Target, an acyl-CoA thioesterase from an Acidobacteriota bacterium: MESDRFSREELLAAPPAKWSWPLRVRLQDVDAAGVVFFARYLEFFHDALMAYLDEQGFDLPRLLEEGEVLAPVKHAEADYLRPLRFGQRCAVEVLAAKVETTQVTVAYRLRLEDGTIAAVGQSVHVAVDARSFERRELPDGIASALECL

Starting binder, a 93-residue minibinder: DELRLTREEAREAHRRAHQAVRQIIQRLRRAGYLGPEARISVRIDLWPDVGRGFRRERTPDGRVRLEFDFPNFTIILTFDDRSEAPLRLEDLQ

This is the structural model for those sequences.
Amino acid sequence: MESDRFSREELLAAPPAKWSWPLRVRLQDVDAAGVVFFARYLEFFHDALMAYLDEQGFDLPRLLEEGEVLAPVKHAEADYLRPLRFGQRCAVEVLAAKVETTQVTVAYRLRLEDGTIAAVGQSVHVAVDARSFERRELPDGIASALECL
Amino acid sequence: DELRLTREEAREAHRRAHQAVRQIIQRLRRAGYLGPEARISVRIDLWPDVGRGFRRERTPDGRVRLEFDFPNFTIILTFDDRSEAPLRLEDLQ
């Protein structure tokens, strides 16, 4: 299990991502003090992964509704290094994936416009049969797209 | 390695875990244990459930580590404690 994860040092020191997802912090993302809710960072990471797969040509709504395989989250983590505030421009770097037979671990880094790293994190997704919800192999197409990160 | 949840249980656990993180952090802030610039690490493990529980530890580097065990997920928070008072469980209710 731990060998399936990225270390904090690896997340911080990773080279620039080949692919990133730009976003701007919106009013609904922040609390009354204007600072992004901590749980929202995990949602930013997940949204970036979905955006990457969408760009790779996967019809994610159809896969969710009709596909044979689902990939629910088993583990999510984040280190919050700098607060995000309303109106800031940033990007989620989708850094890399550790692709295994029945699961994938994806690494993320949130970078501000000035180059500051505001957060790092990772998620573990397990492939399951959509009907039985038992573990199964990742689809080859998805595995290949994740390996290209 | 075997996932032991139904599809609905997995979706609900995911949603509830995120809600719990938000509520716990808000309560920690209101009780004075987290400053506005606090660095915090959040870890969520979904299934298997380890039961209900709470643990407070101090890491080797002096940070506070809180573990909250719920029926279908575990939340672990690690942060620098800015409070001089001991953390009390009722402050997190």
């Amino acid at each position: 299990m731990e060998s399936d994860r990225f270390s904090r040092e690896e997340l911080l020191a990773a080279p620039p991502a080949k692919w990133s997802w730009p976003l701007r912090v919106r009013l609904q993302d922040v609390d009354a003090a204007g600072v992004v809710f901590f749980a929202r960072y995990l949602e930013f990471f997940h949204d970036a992964l979905m955006a990457y797969l969408d760009e790779q040509g996967f019809d994610l709504p159809r896969l969710l509704e009709e596909g044979e395989v689902l990939a629910p989250v088993k583990h999510a983590e984040a280190d919050y290094l700098r607060p995000l505030r309303f109106g800031q421009r940033c990007a989620v770097e989708v850094l890399a994936a550790k692709v295994e037979t029945t699961q994938v671990t994806v690494a993320y880094r949130l970078r501000l416009e000035d180059g500051t790293i505001a957060a790092v994190g990772q998620s573990v997704h397990v492939a399951v049969d959509a009907r039985s919800f038992e573990r199964r192999e990742l689809p080859d197409g998805i595995a290949s797209a994740l390996e290209c990160l | 390695d075997e996932l032991r949840l139904t599809r609905e249980e997995a979706r609900e656990a995911h949603r509830r875990a995120h809600q719990a993180v938000r509520q716990i952090i808000q309560r920690l802030r209101r009780a004075g244990y987290l400053g506005p610039e606090a660095r915090i690490s959040v870890r969520i493990d979904l299934w298997p459930d380890v039961g209900r529980g709470f643990r407070r530890e101090r890491t080797p580097d002096g940070r506070v580590r809180l573990e909250f065990d719920f029926p279908n997920f575990t939340i672990i928070l690690t942060f620098d404690d800015r409070s001089e008072a001991p953390l009390r469980l009722e402050d997190l209710q």

The site combined the target's exposed strand, K74 to Y80, with a hydrophobic patch around F38 and L42 and a loop bearing F133. The binder paired its first strand with that strand and laid its first helix alongside. All structures and binding effects here were computed, and none was measured. Each design was made from the template, the best binder so far, and every replacement was in the binder.

The first design changed I to Y at position 25, E to M at 37 and W to L at 47. On the target, I25 had touched F38, E37 had formed a salt bridge with R85, and W47 had rested on P72, V73 and K74. The modelled interface deteriorated. Y25 still reached F38, but neutral M37 lost the salt bridge and the smaller L47 made no lasting contact, either of which may have mattered.

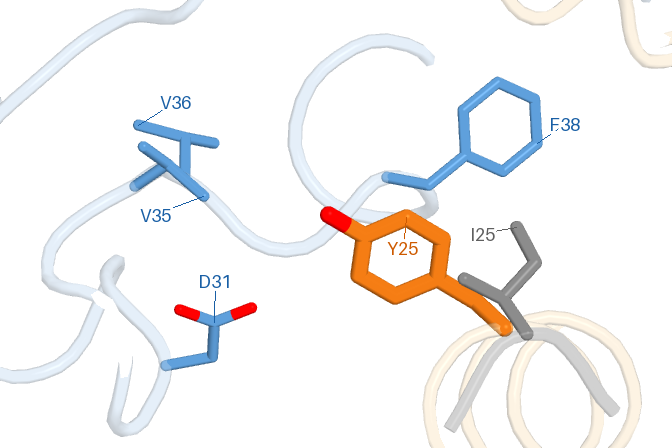
I to Y at position 25 near target D31, V35, V36 and F38, with the old side chain gray, the new orange and the target blue. Each close-up shows one of several predicted models, with close polar atoms joined by dashes; the description keeps to bonds found in a majority of the models.

Next came L to V at positions 3 and 5, both beside target F133, and S to Y at 41, which had hydrogen-bonded to target D79. This design scored below the template. V3 shifted to target A130 and R131, and Y41 bonded to E77 instead. The shorter valines probably covered F133 less well.

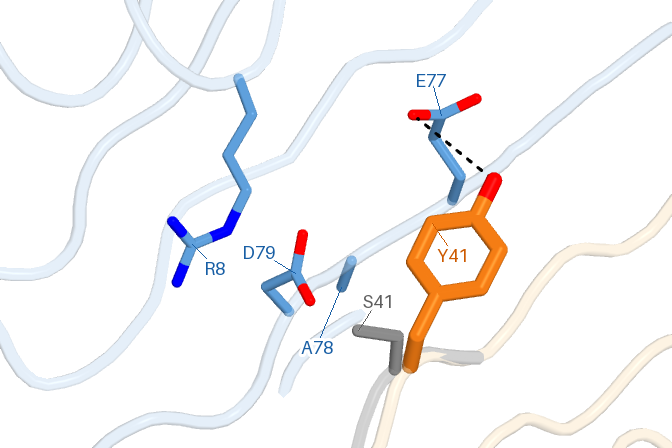
S to Y at position 41, with target R8, E77, A78 and D79.

Another design changed R to T at position 7, E to P at 37 and I to E at 40. R7 had touched target L64, L70 and F133, E37 had paired with R85, and I40 had packed against F38 and Y80. The modelled interface deteriorated sharply, leaving no reliable placement for the binder. A charge against those aromatic rings was one plausible cause.

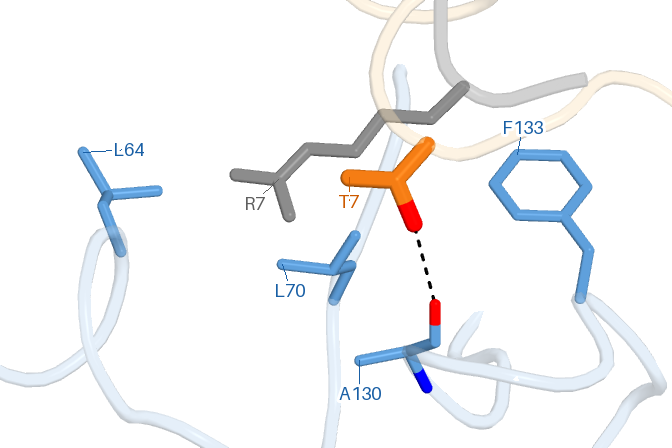
R to T at position 7, with target L64, L70, A130 and F133.

The replacements that followed were E to L at position 2, R to K at 11, R to A at 22 and D to E at 45. E2 had been free, while R11 grazed target L64, R22 lay on F37 and D45 bonded to H75. The result scored below the template. E45 gained a salt bridge to target R5, but A22 left F37 and binder L3 left F133, perhaps outweighing that gain.

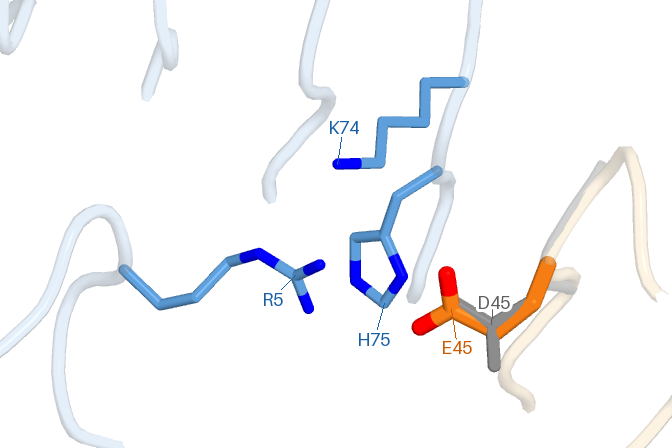
D to E at position 45, with target R5, K74 and H75.

Then came D to R at position 1, R to K at 43 and I to V at 44. D1 had brushed target R135, R43 had lain over H75 and E77, and I44 had bonded through its backbone to H75 and A76. The score was essentially unchanged, and the template stayed. V44 kept those bonds, as expected of another strand-friendly residue, and K43 still touched E77.

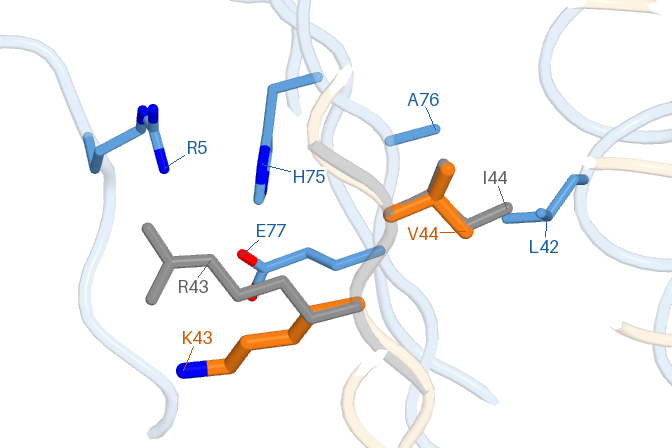
I to V at position 44 and R to K at 43, with target R5, L42, H75, A76 and E77.

The next design changed L to F at position 5, R to V at 7, R to A at 39 and S to V at 41. L5 and R7 had met target F133, R39 had sat near like-charged R82, and S41 had bonded to D79. The modelled interface deteriorated. F5 and V7 made no steady contact, and binder L3 and A10 also left F133, suggesting that this end had loosened. V41 could not hydrogen-bond through its side chain.

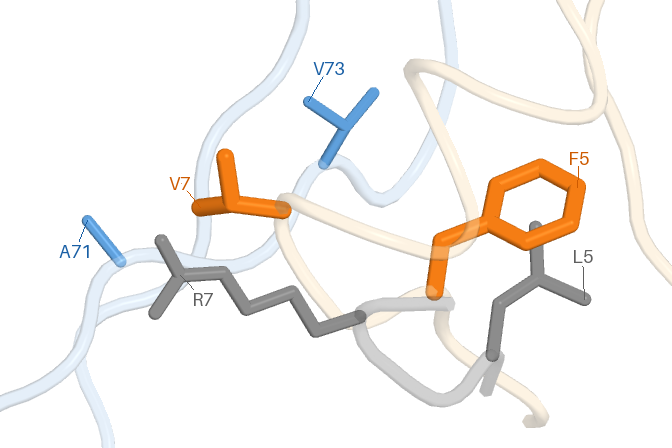
R to V at position 7 and L to F at 5, with target A71 and V73 and the old binder overlaid on the new pose.

Another combined L to F at position 3, R to K at 39, S to N at 41 and I to V at 44, whose old residues had faced target F133, R82, D79 and A76, respectively. It scored level with the template and was set aside. F3 reached target P72 and K74 as well as F133, and N41 kept the bond to D79, but the added contacts brought no predicted gain.

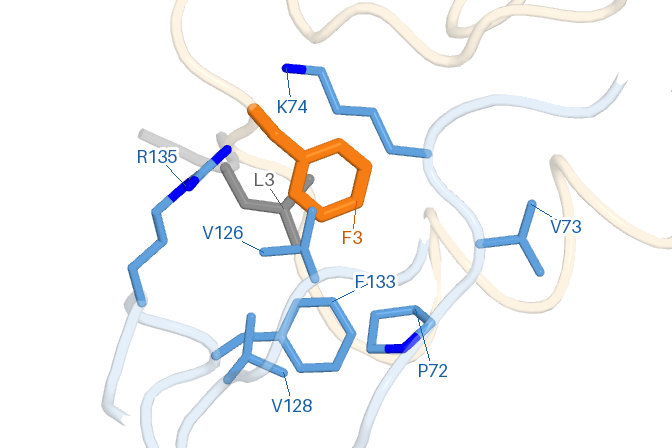
L to F at position 3, with target residues including P72, K74 and F133.

Next were H to V at position 18, E to V at 37 and I to H at 40. The old residues had engaged target L42, R85 and the F38–Y80 pair, respectively. This design scored far below the template. V18 lost L42, V37 lost the salt bridge, and H40 kept its backbone bond to Y80 but left F38. Strand pairing apparently could not make up for the lost side-chain contacts.

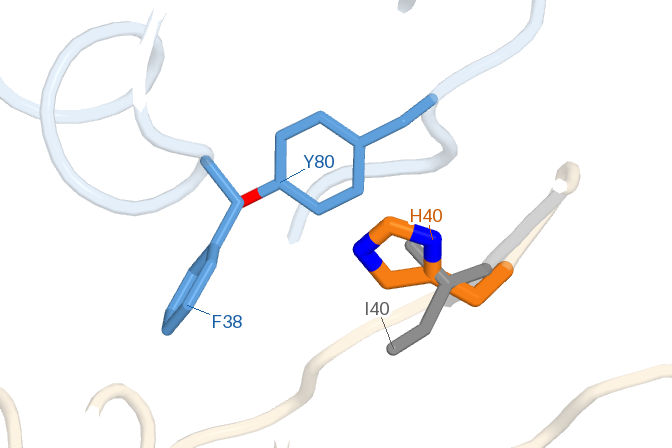
I to H at position 40, with target F38 and Y80.

The following design changed V to L at position 21, P to V at 36 and L to F at 46. Only L46 had made steady contact, with target V73 and K74. The modelled interface improved, and this became the template. L21 reached target A39, V36 met V35, and F46 kept the old packing while adding a backbone hydrogen bond to K74. Fuller hydrophobic coverage probably helped, though no replacement was tested alone.

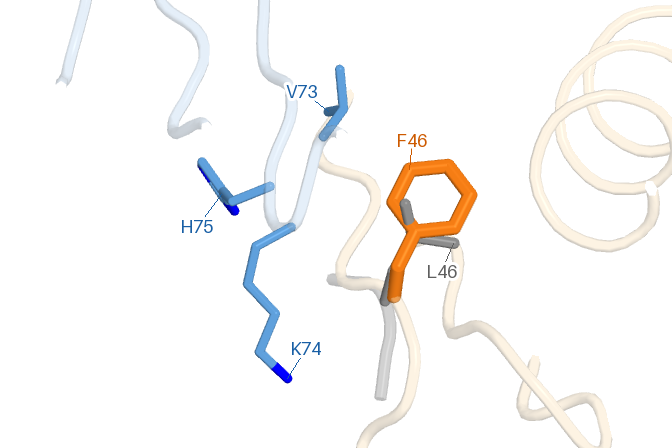
L to F at position 46, with target V73, K74 and H75.

On this template came R to Y at position 7, R to Y at 29, L to G at 34 and I to P at 40. R7 had touched target L70, R29 had paired with D31, L34 had grazed F38, and I40 had packed on F38 and Y80. The design scored below the template. P40 retained its contacts, but the salt bridges from binder positions 29 and 37 disappeared. Glycine and proline may have reshaped the intervening loop.

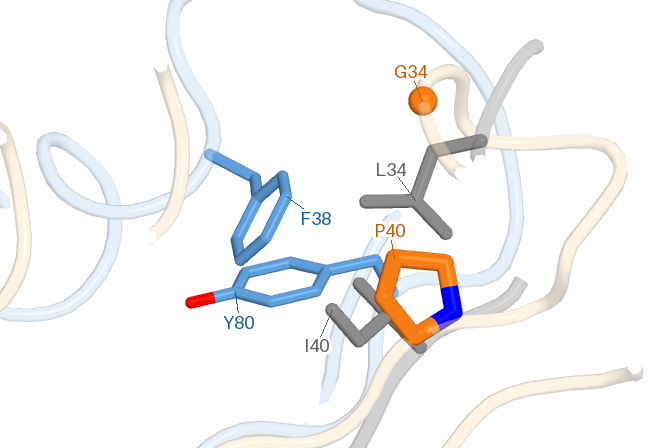
I to P at position 40 and L to G at 34, with target F38 and Y80.

Another design changed I to V at position 25, S to T at 41, R to A at 43 and F to E at 46. Their target partners had been F38 for I25, D79 for S41, H75 and E77 for R43, and V73 and K74 for F46. The modelled interface deteriorated severely, and no dependable arrangement emerged. Shortening position 43 and charging position 46 plausibly undermined the strand's packing.

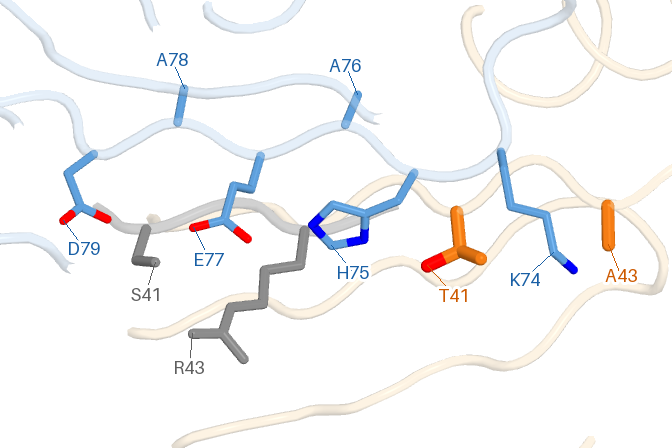
R to A at position 43 and S to T at 41, overlaid on the earlier design's pose, with target K74 through D79.

Then came H to L at position 18, I to V at 25 and R to P at 39, where the old residues had contacted target E43, F38 and L81, respectively. The score held steady, so the template remained. L18 traded a hydrogen bond for packing on target A39, L42 and E43, seemingly an even exchange. V25 kept F38, while P39 only skimmed the surface.

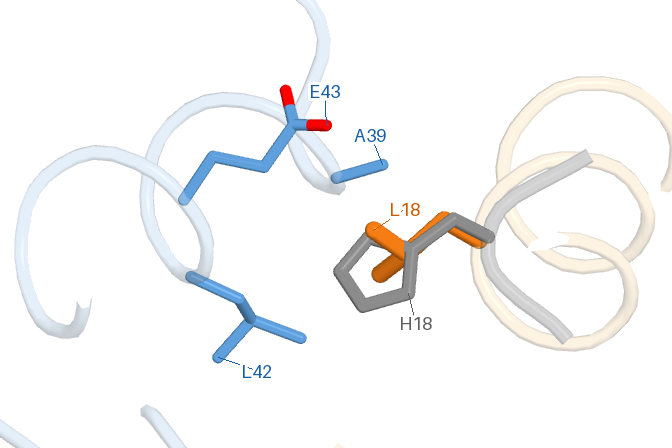
H to L at position 18, with target A39, L42 and E43.

A related design changed H to Y at position 14, R to D at 22 and R to P at 39. H14 had contacted target P72 and V73, R22 had lain on F37, and R39 on L81. It scored about the same and was not kept. Y14 preserved the histidine's contacts and D22 bonded to the backbone of target A39, but binder A10 left F133, possibly offsetting the gain.

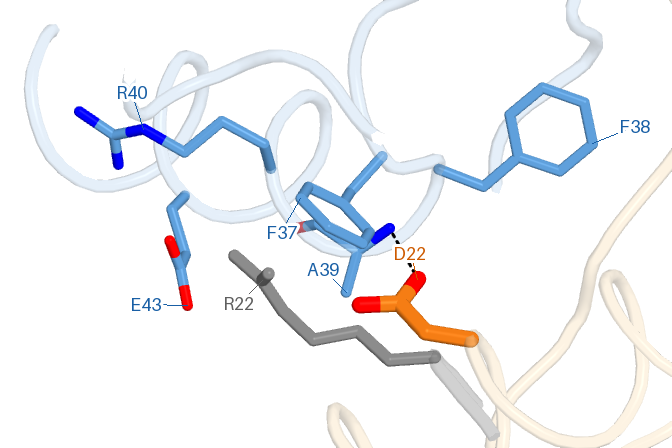
R to D at position 22, with target F37 through R40 and E43.

The next joined H to L at position 18, R to D at 22, I to V at 25 and R to P at 39, replacing residues that had touched target E43, F37, F38 and L81. It scored above the template and took its place. L18 again covered target A39, L42 and E43, while D22 bonded to the backbone of both F38 and A39. The other three replacements had been neutral together, so D22 made the difference in this background. Its carboxylate probably capped the exposed amides at the start of the target helix, a common role for aspartate.

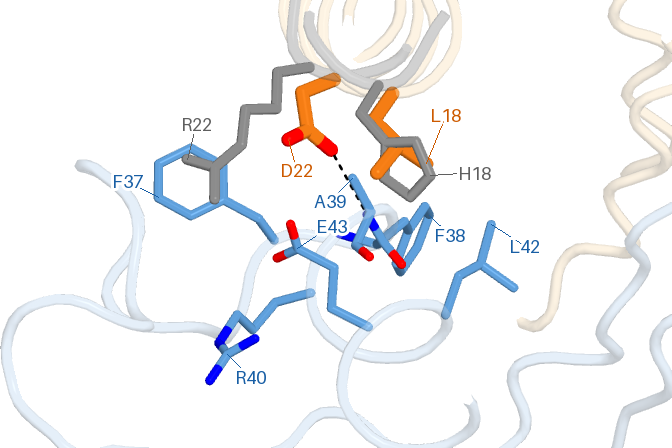
R to D at position 22 and H to L at 18, with target F37 through R40, L42 and E43.

Afterwards came A to L at position 20, R to S at 56 and S to N at 83, none previously in steady contact with the target. The modelled interface was no better or worse, and the template stayed. The new residues made no contact either, which likely explained the result.

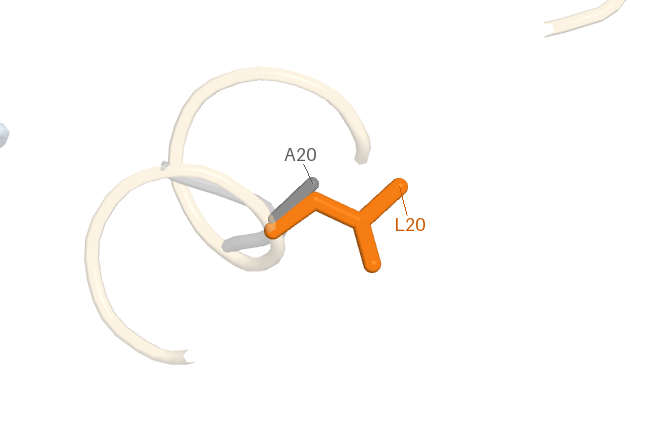
A to L at position 20, with no target residue near enough to draw.

A further design changed D to S at position 1, P to V at 48 and L to I at 87, all loop residues without a steady target partner. It tied with the template and was not adopted. The replacements stayed clear of the target, and small shifts elsewhere apparently balanced out.

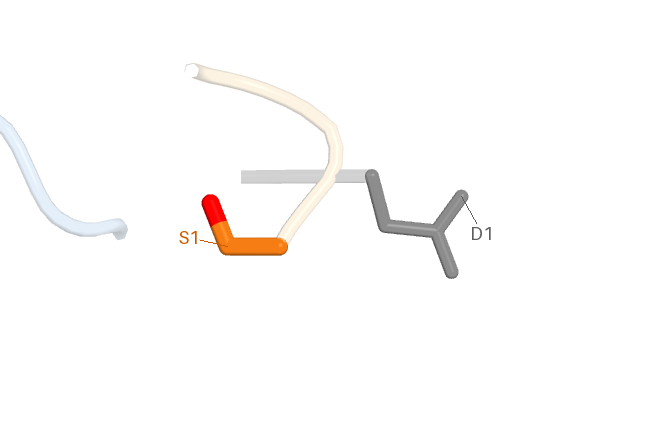
D to S at position 1, with no target residue close enough to show.

The best design carried L18, L21, D22, V25, V36, P39 and F46, and its confidently modelled interface scored far above the start.

Final binder: DELRLTREEAREAHRRALQALDQIVQRLRRAGYLGVEAPISVRIDFWPDVGRGFRRERTPDGRVRLEFDFPNFTIILTFDDRSEAPLRLEDLQ

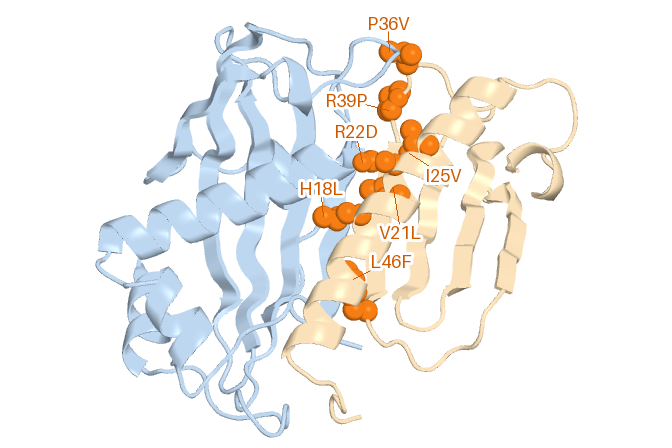
The final complex, with the target pale blue, the binder pale orange and the changed side chains as orange spheres.

The predictions favored a binder strand at positions 40 to 46 paired with target K74 to Y80, with hydrophobic I40 and F46 at its ends, a small polar residue at 41 for target D79, and a long basic one at 43 over E77. On the helix, they favored aliphatic residues at 18, 21 and 25 against the target's F38 to L42 patch, together with aspartate at 22 for its backbone. They also favored keeping binder R7 by target L64 and L70, hydrophobic cover on F133, and binder R29 and E37 opposite target D31 and R85. Because replacements came in groups, the warnings were less certain: avoid charged or polar residues at 40, an acid at 46, and losing R7 or E37. Changes away from the interface offered no predicted benefit.